Q: The site on the bacterial transcription factor NusA mixes greasy side chains with charged ones and exposed loop backbone. How can a 65-residue minibinder cover the nonpolar parts without leaving polar groups buried and unpaired?
The target is: MVVQAISREAGSRTKIAVYSNDENVDPIGACVGPKGARVAAVVDELKGEKIDIIKYSSDPIQFVAEALSPADVISVQMKEDGKSCTVIVPDDQLSLAIGKEGQNARLAAKLTGFKIDIRPESQGL
The starting binder is: PSPRELADLRQAARAIYLLFLAKGISTPEELRRHAREFRRRARTDRQRAIADGREEGLRIWEEEQ

Predicted complex (target, then binder):
Amino acid sequence: MVVQAISREAGSRTKIAVYSNDENVDPIGACVGPKGARVAAVVDELKGEKIDIIKYSSDPIQFVAEALSPADVISVQMKEDGKSCTVIVPDDQLSLAIGKEGQNARLAAKLTGFKIDIRPESQGL
Amino acid sequence: PSPRELADLRQAARAIYLLFLAKGISTPEELRRHAREFRRRARTDRQRAIADGREEGLRIWEEEQ
Repeated sequence: MVVQAISREAGSRTKIAVYSNDENVDPIGACVGPKGARVAAVVDELKGEKIDIIKYSSDPIQFVAEALSPADVISVQMKEDGKSCTVIVPDDQLSLAIGKEGQNARLAAKLTGFKIDIRPESQGL
Repeated sequence: PSPRELADLRQAARAIYLLFLAKGISTPEELRRHAREFRRRARTDRQRAIADGREEGLRIWEEEQ
């Protein structure tokens, strides 16, 4: 399993994009078993942060869709500049896609490198 | 990118590598290979910060094993 990209707001939330077909990974569960004190201290730097594991895709449409997890993405339309996109989500998931204070959308944008304009289905067409 | 953003990325990359090693999700050999390739291909300040963190995580693991 390989980490392809990271976006972080320290103390709050981190998204990591991983490349693997194999995905029963639970990165947030406590590590059981012996490890050194320095390893434990560094891993503890992640405690209190929500960690989103995102499946990396070389297809930018799919990658943006995955990066906005846990929201369900209906569609992604890349804009002509190749740097931004419009994302359509169900009306009842608009708040989830944006996240508290815009955090989910901001982290997804940093993770993927795209500007992301999120629209509800009723207004996006 | 700000120096704070780069430090945060370095810290996350270090912690995530150590977490994957501690949980047995990845082997040291696998992560050494990926860290070397990532460093070789890194071009941006963000990518270099991530490479720094990954290499630091591997050093910490090896020193405590």

A: We can follow the substitutions, comparing each design with the parent, the best one so far. All structures and binding outcomes here are computed, and none is measured.

Q: Following A15V/E64S, how does the binder compare with the parent?

A: It is predicted to bind worse. The pair adds bulk in helix 1 and removes a charge from helix 3, but neither design docks convincingly, so contacts offer no explanation.

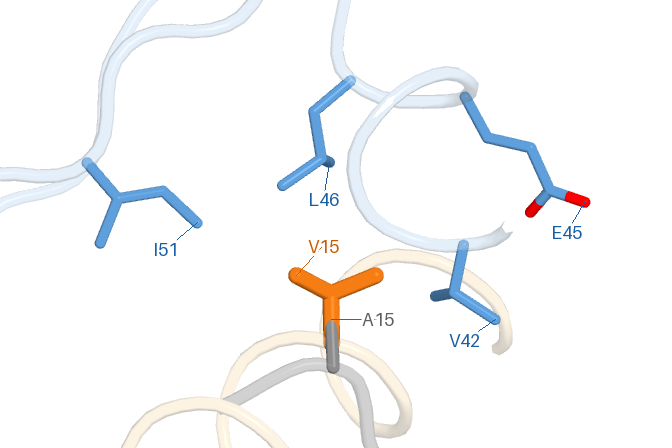
A15V near target Val42, Glu45 and Leu46, with the old side chain gray, the new one orange and target residues blue. The close-ups each come from a single predicted structure, whose polar contacts are dashed; the discussion ignores those that don't recur across predictions.

Q: What's the verdict on Q11L?

A: Unfavorable: weaker predicted binding. Leucine replaces a hydrogen-bonding amide in helix 1, and there is still no reliable pose to interpret.

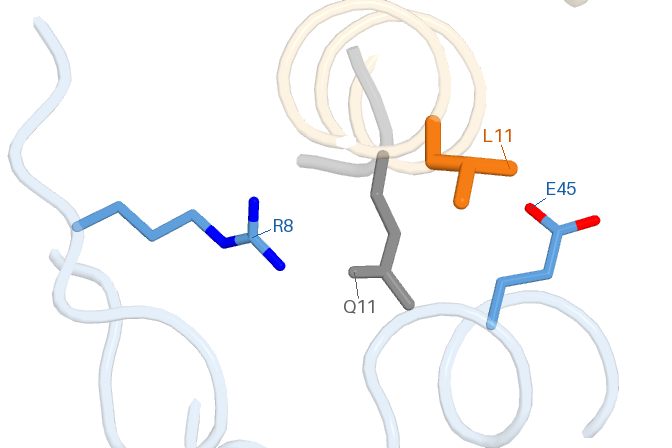
Q11L with target Arg8 and Glu45.

Q: Does L19Q tend to improve or spoil binding?

A: It tends to spoil it in the predictions. This helix 1 position turns polar, and the binder's placement remains uncertain.

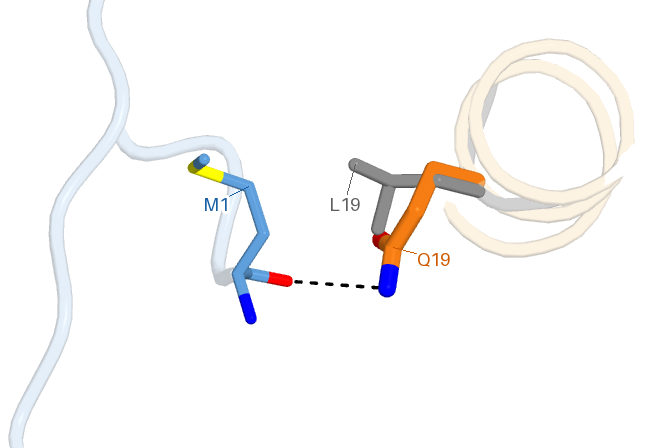
L19Q near target Met1, with the old binder laid onto the new pose.

Q: What does R54F do to affinity?

A: It raises predicted affinity greatly. The binder now docks with confidence, with Phe54 in helix 3 against target Val3. An aromatic ring plausibly suits that nonpolar strand surface better than a charged arginine. This becomes the parent.

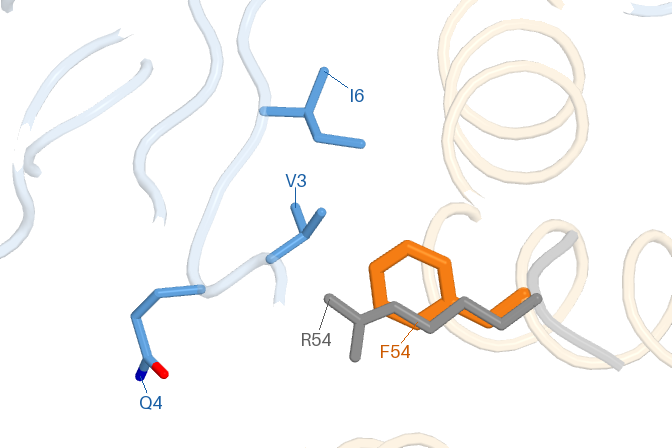
R54F with target Val3, Gln4 and Ile6.

Q: Is complex formation favored or disfavored by D8E/E30W?

A: Disfavored, as modelled. Binder Glu8 keeps the aspartate's backbone hydrogen bond to target Arg8 and its contact with Ala10. In helix 2, Glu30 bonded to the target's Met1 backbone and lay against Val2, whereas Trp30 only grazes them. Binder Gln11 also loses target Arg8 and Glu45, and binder Ile25 loses Met1. The missing hydrogen bonds may matter, but neither substitution is isolated.

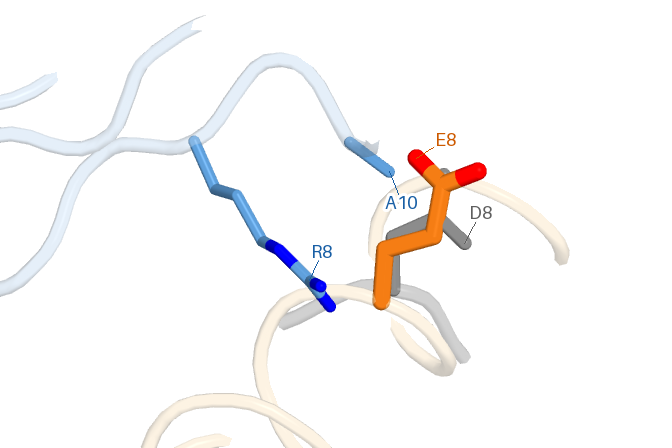
D8E with target Arg8 and Ala10.

Q: Does the D8Q/I25F variant hold onto the target as well as before?

A: No, it is expected to hold on far less well. Binder Gln8 preserves its contacts, though it lacks a negative charge near target Arg8. In the binder's loop, Ile25 touched target Met1 and Pro27, while Phe25 reaches only Pro27. Binder Gln11 again loses both partners. Charge or loop fit could be responsible.

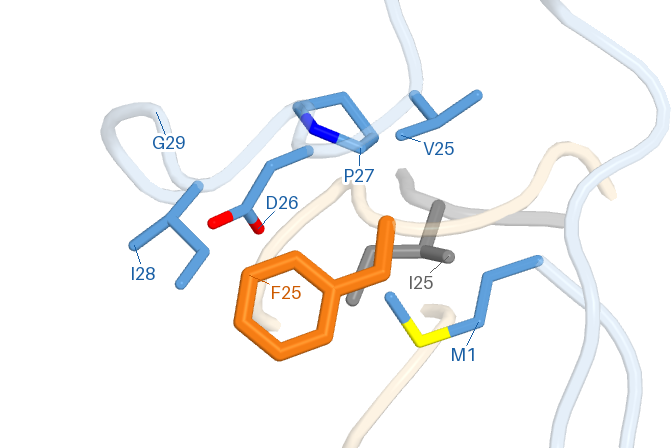
I25F beside target Met1, Val25 and Pro27.

Q: How does the binder compare with the parent after H34Q?

A: It is predicted to bind better. His34 in helix 2 touched target Val2 and Val3 and bonded to the Val3 backbone; Gln34 keeps only Val2. Binder Gln11 loses its partners here too, and Ile25 loses target Met1, so the contacts do not explain the gain. Gln34 joins Phe54 in the parent.

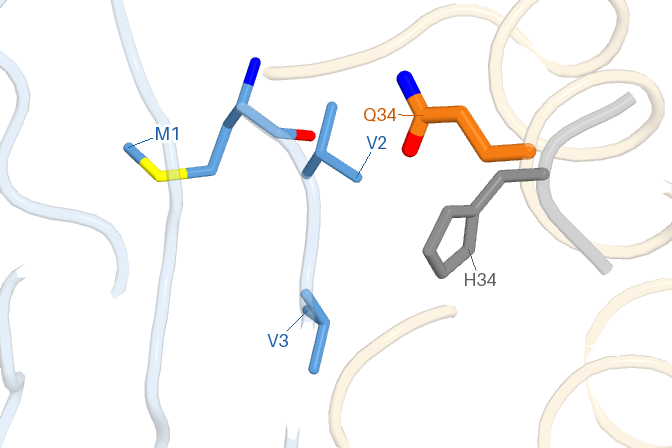
H34Q with target Met1, Val2 and Val3.

Q: What's the verdict on A15E/F20D?

A: Very unfavorable: much weaker predicted binding, with no dependable pose. In helix 1, Ala15 rested on target Val42 and Leu46, and Phe20 on Met1, Val3 and Pro27. Burying a carboxylate on either nonpolar patch would probably be costly, since it must give up its water.

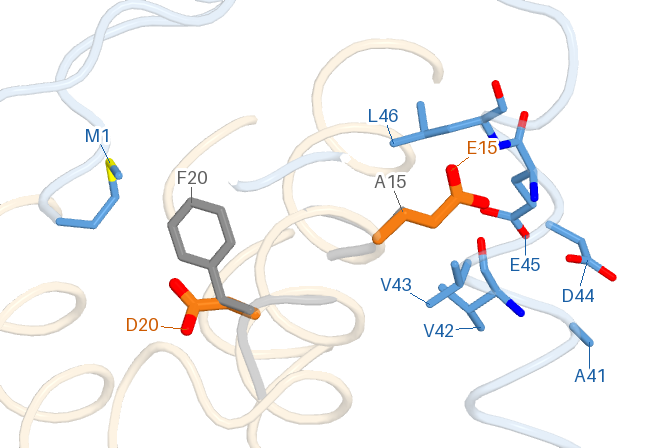
A15E/F20D laid onto the earlier pose, with target Met1, Val42 and Leu46.

Q: Does I50V tend to improve or spoil binding?

A: It seems to do neither in the predictions. Both side chains reach target Ile6 from helix 3, suggesting that the extra carbon is dispensable. Binder Gln11 regains its bond to target Arg8 without evident benefit. The parent keeps Ile50.

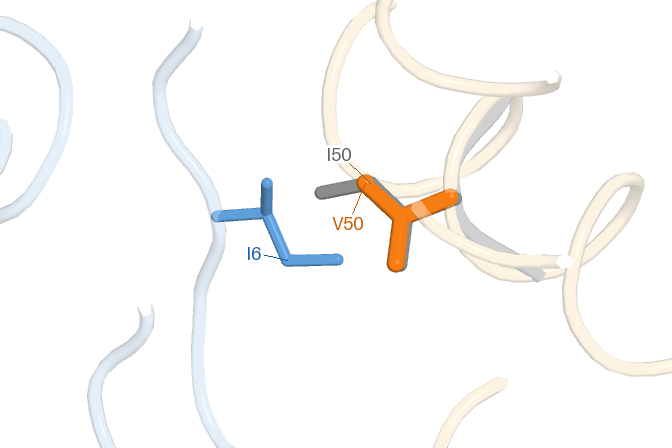
I50V with target Ile6.

Q: What does I25P/F38Y do to affinity?

A: It reduces predicted affinity. Binder Ile25 lay against target Val25 and Pro27, but proline makes no lasting contact. In helix 2, Tyr38 merely brushes target Val3 and Gln4, as phenylalanine did. Binder Lys23 trades bonds to the target's Gly29 and Ala30 backbone for one to Asp26, and binder Trp61 leaves target Val39, although Gln11 recovers its bond to Arg8. Proline may disturb the loop, but it is not tested alone.

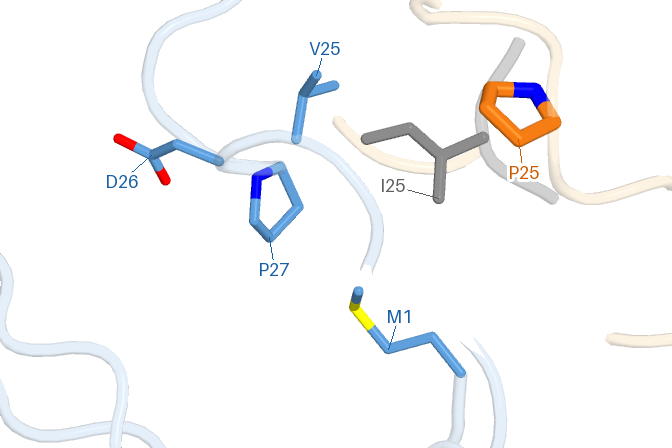
I25P with target Val25, Asp26 and Pro27.

Q: Is complex formation favored or disfavored by A12V?

A: Disfavored, according to the prediction. Binder Val12 retains the alanine's contact with target Arg8 and adds Leu46. However, binder Ile16 loses target Ile6, and binder Lys23 loses its bonds to Gly29 and Ala30. The branched side chain may nudge helix 1 out of position, costing more than it adds.

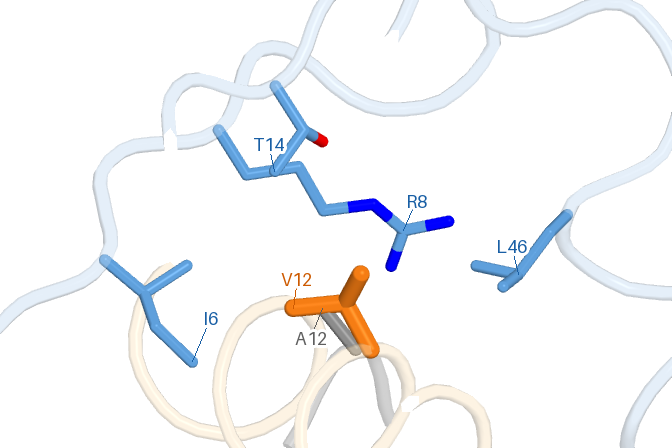
A12V with target Ile6, Arg8 and Leu46.

Q: Does F20W/S26A hold onto the target as well as before?

A: Yes, and it is predicted to hold on better. Binder Trp20 keeps target Met1, Val3 and Pro27, reaches Val18, and bonds to the Pro27 backbone. Indole offers a broader surface and an NH donor that phenylalanine lacks. In the loop, Ser26 only skimmed target Met1, and Ala26 makes no steady contact. Binder Gln11 and Lys23 gain bonds to target Arg8 and the Asp26 backbone respectively, while binder Ile16 and Phe54 lose target Ile6. Tryptophan is a plausible cause, but the gain belongs to the pair, and both pass into the parent.

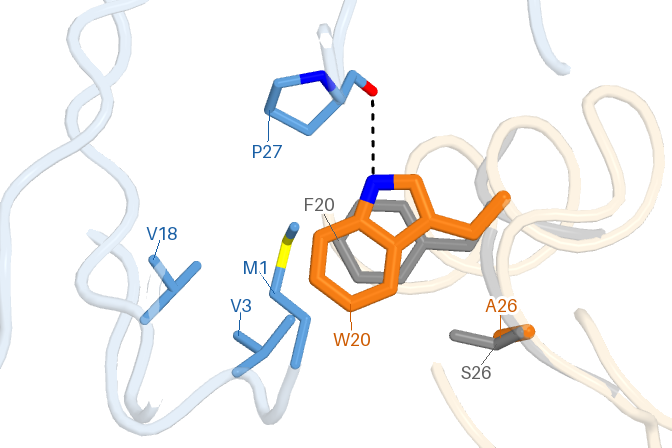
F20W/S26A with target Met1, Val3, Val18 and Pro27.

Q: Following L9A/E64K, how does the binder compare?

A: It is predicted to bind far worse, and its placement becomes unreliable. Leu9 in helix 1 covered target Ile6 and Ser7. Glu64 in helix 3 lay against target Gly36 and Arg38 and bonded to the backbone of Arg38 and Val39. Alanine offers less surface, while lysine cannot accept those hydrogen bonds and brings positive charge toward an arginine. Either could account for the drop.

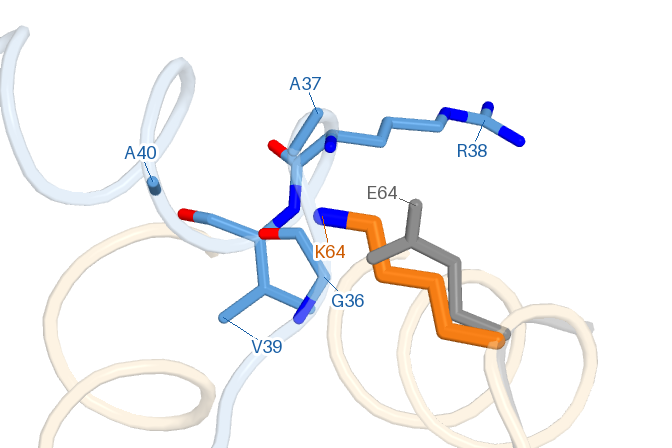
E64K laid onto the earlier pose, with target Gly36, Arg38 and Val39.

Q: What's the verdict on W20V/I50M?

A: Strongly unfavorable: much weaker predicted binding. Of the tryptophan's partners, binder Val20 keeps only target Met1, and the hydrogen bond is gone. Binder Met50 adds target Ala5 to Ile6, binder Ile16 and Phe54 regain Ile6, and Gln34 bonds to the target's Met1 backbone. These gains apparently cannot replace the ring, though methionine might also contribute to the loss.

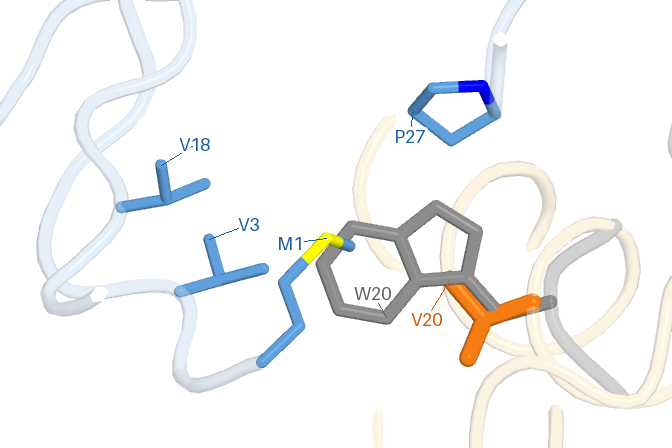
W20V with target Met1, Val3, Val18 and Pro27.

Q: Does A22E tend to improve or spoil binding?

A: It spoils predicted binding badly, leaving no trustworthy pose. Ala22 in helix 1 sat against target Lys35. Glutamate might seem a natural partner for lysine, but this spot may be too tight or too sheltered from water for it.

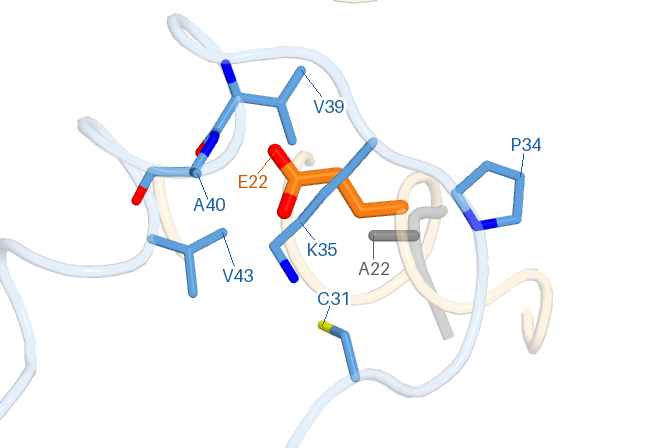
A22E laid onto the earlier pose, with target Cys31, Lys35 and Val39.

Q: What does A22S do to affinity?

A: It sharply reduces predicted affinity, and the binder again fails to dock convincingly. Serine is scarcely larger than the alanine against target Lys35, so bulk alone seems insufficient to explain both results. The position probably disfavors polar groups, and alanine's strong helix preference may also help.

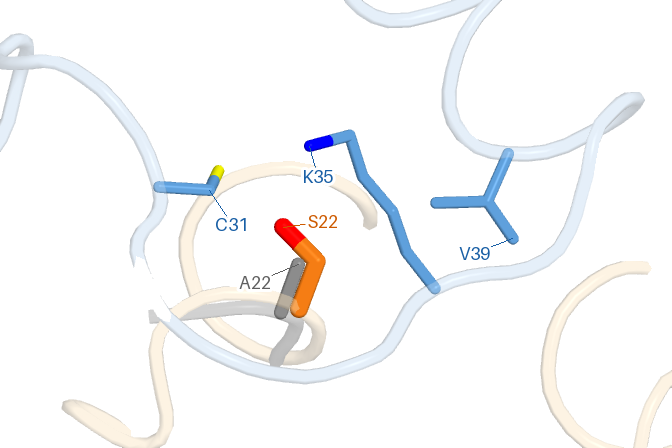
A22S laid onto the earlier pose, with target Cys31, Lys35 and Val39.

Q: Which design comes out best overall?

A: The one carrying F20W/S26A/H34Q/R54F, which has a confident modelled interface and far better predicted binding than the start.
Its sequence is: PSPRELADLRQAARAIYLLWLAKGIATPEELRRQAREFRRRARTDRQRAIADGFEEGLRIWEEEQ

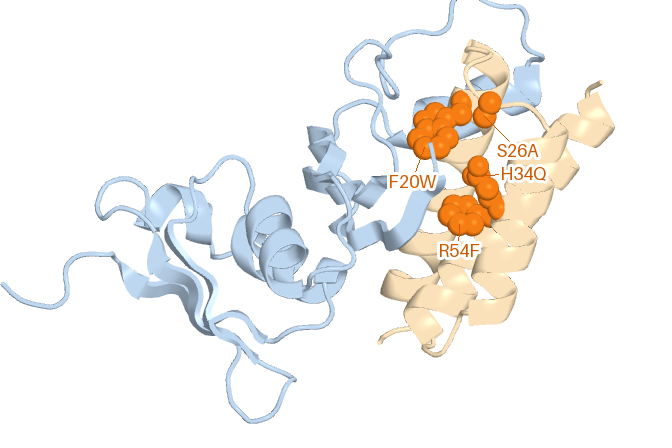
The final complex, with the target pale blue, the binder pale orange and side chains that differ from the start as orange spheres.

Q: What does this target want from a binder?

A: The predictions favor aromatic cover for the target's nonpolar patch: binder Phe54 on Val3, the clearest single gain, and Trp20 across Met1, Val3, Val18 and Pro27. They favor alanine at binder positions 12 and 22, and probably 15, where helix 1 lies close to the target. Glutamine is preferred to histidine at 34, and either isoleucine or valine serves at 50.

Other modelled contacts are less directly tested. Binder Leu9, Leu18, Leu19, Ile25 and Trp61 supply nonpolar packing, while Lys23 and Glu64 hydrogen-bond to target backbone. Binder Glu5 and Arg14 form salt bridges with target Lys110 and Glu45 respectively.

The predictions argue against polar side chains at binder position 22 and valine at 12. From paired substitutions, they also caution against acids at 15 and 20, a small residue at 9 or 20, proline or phenylalanine at 25, and lysine at 64.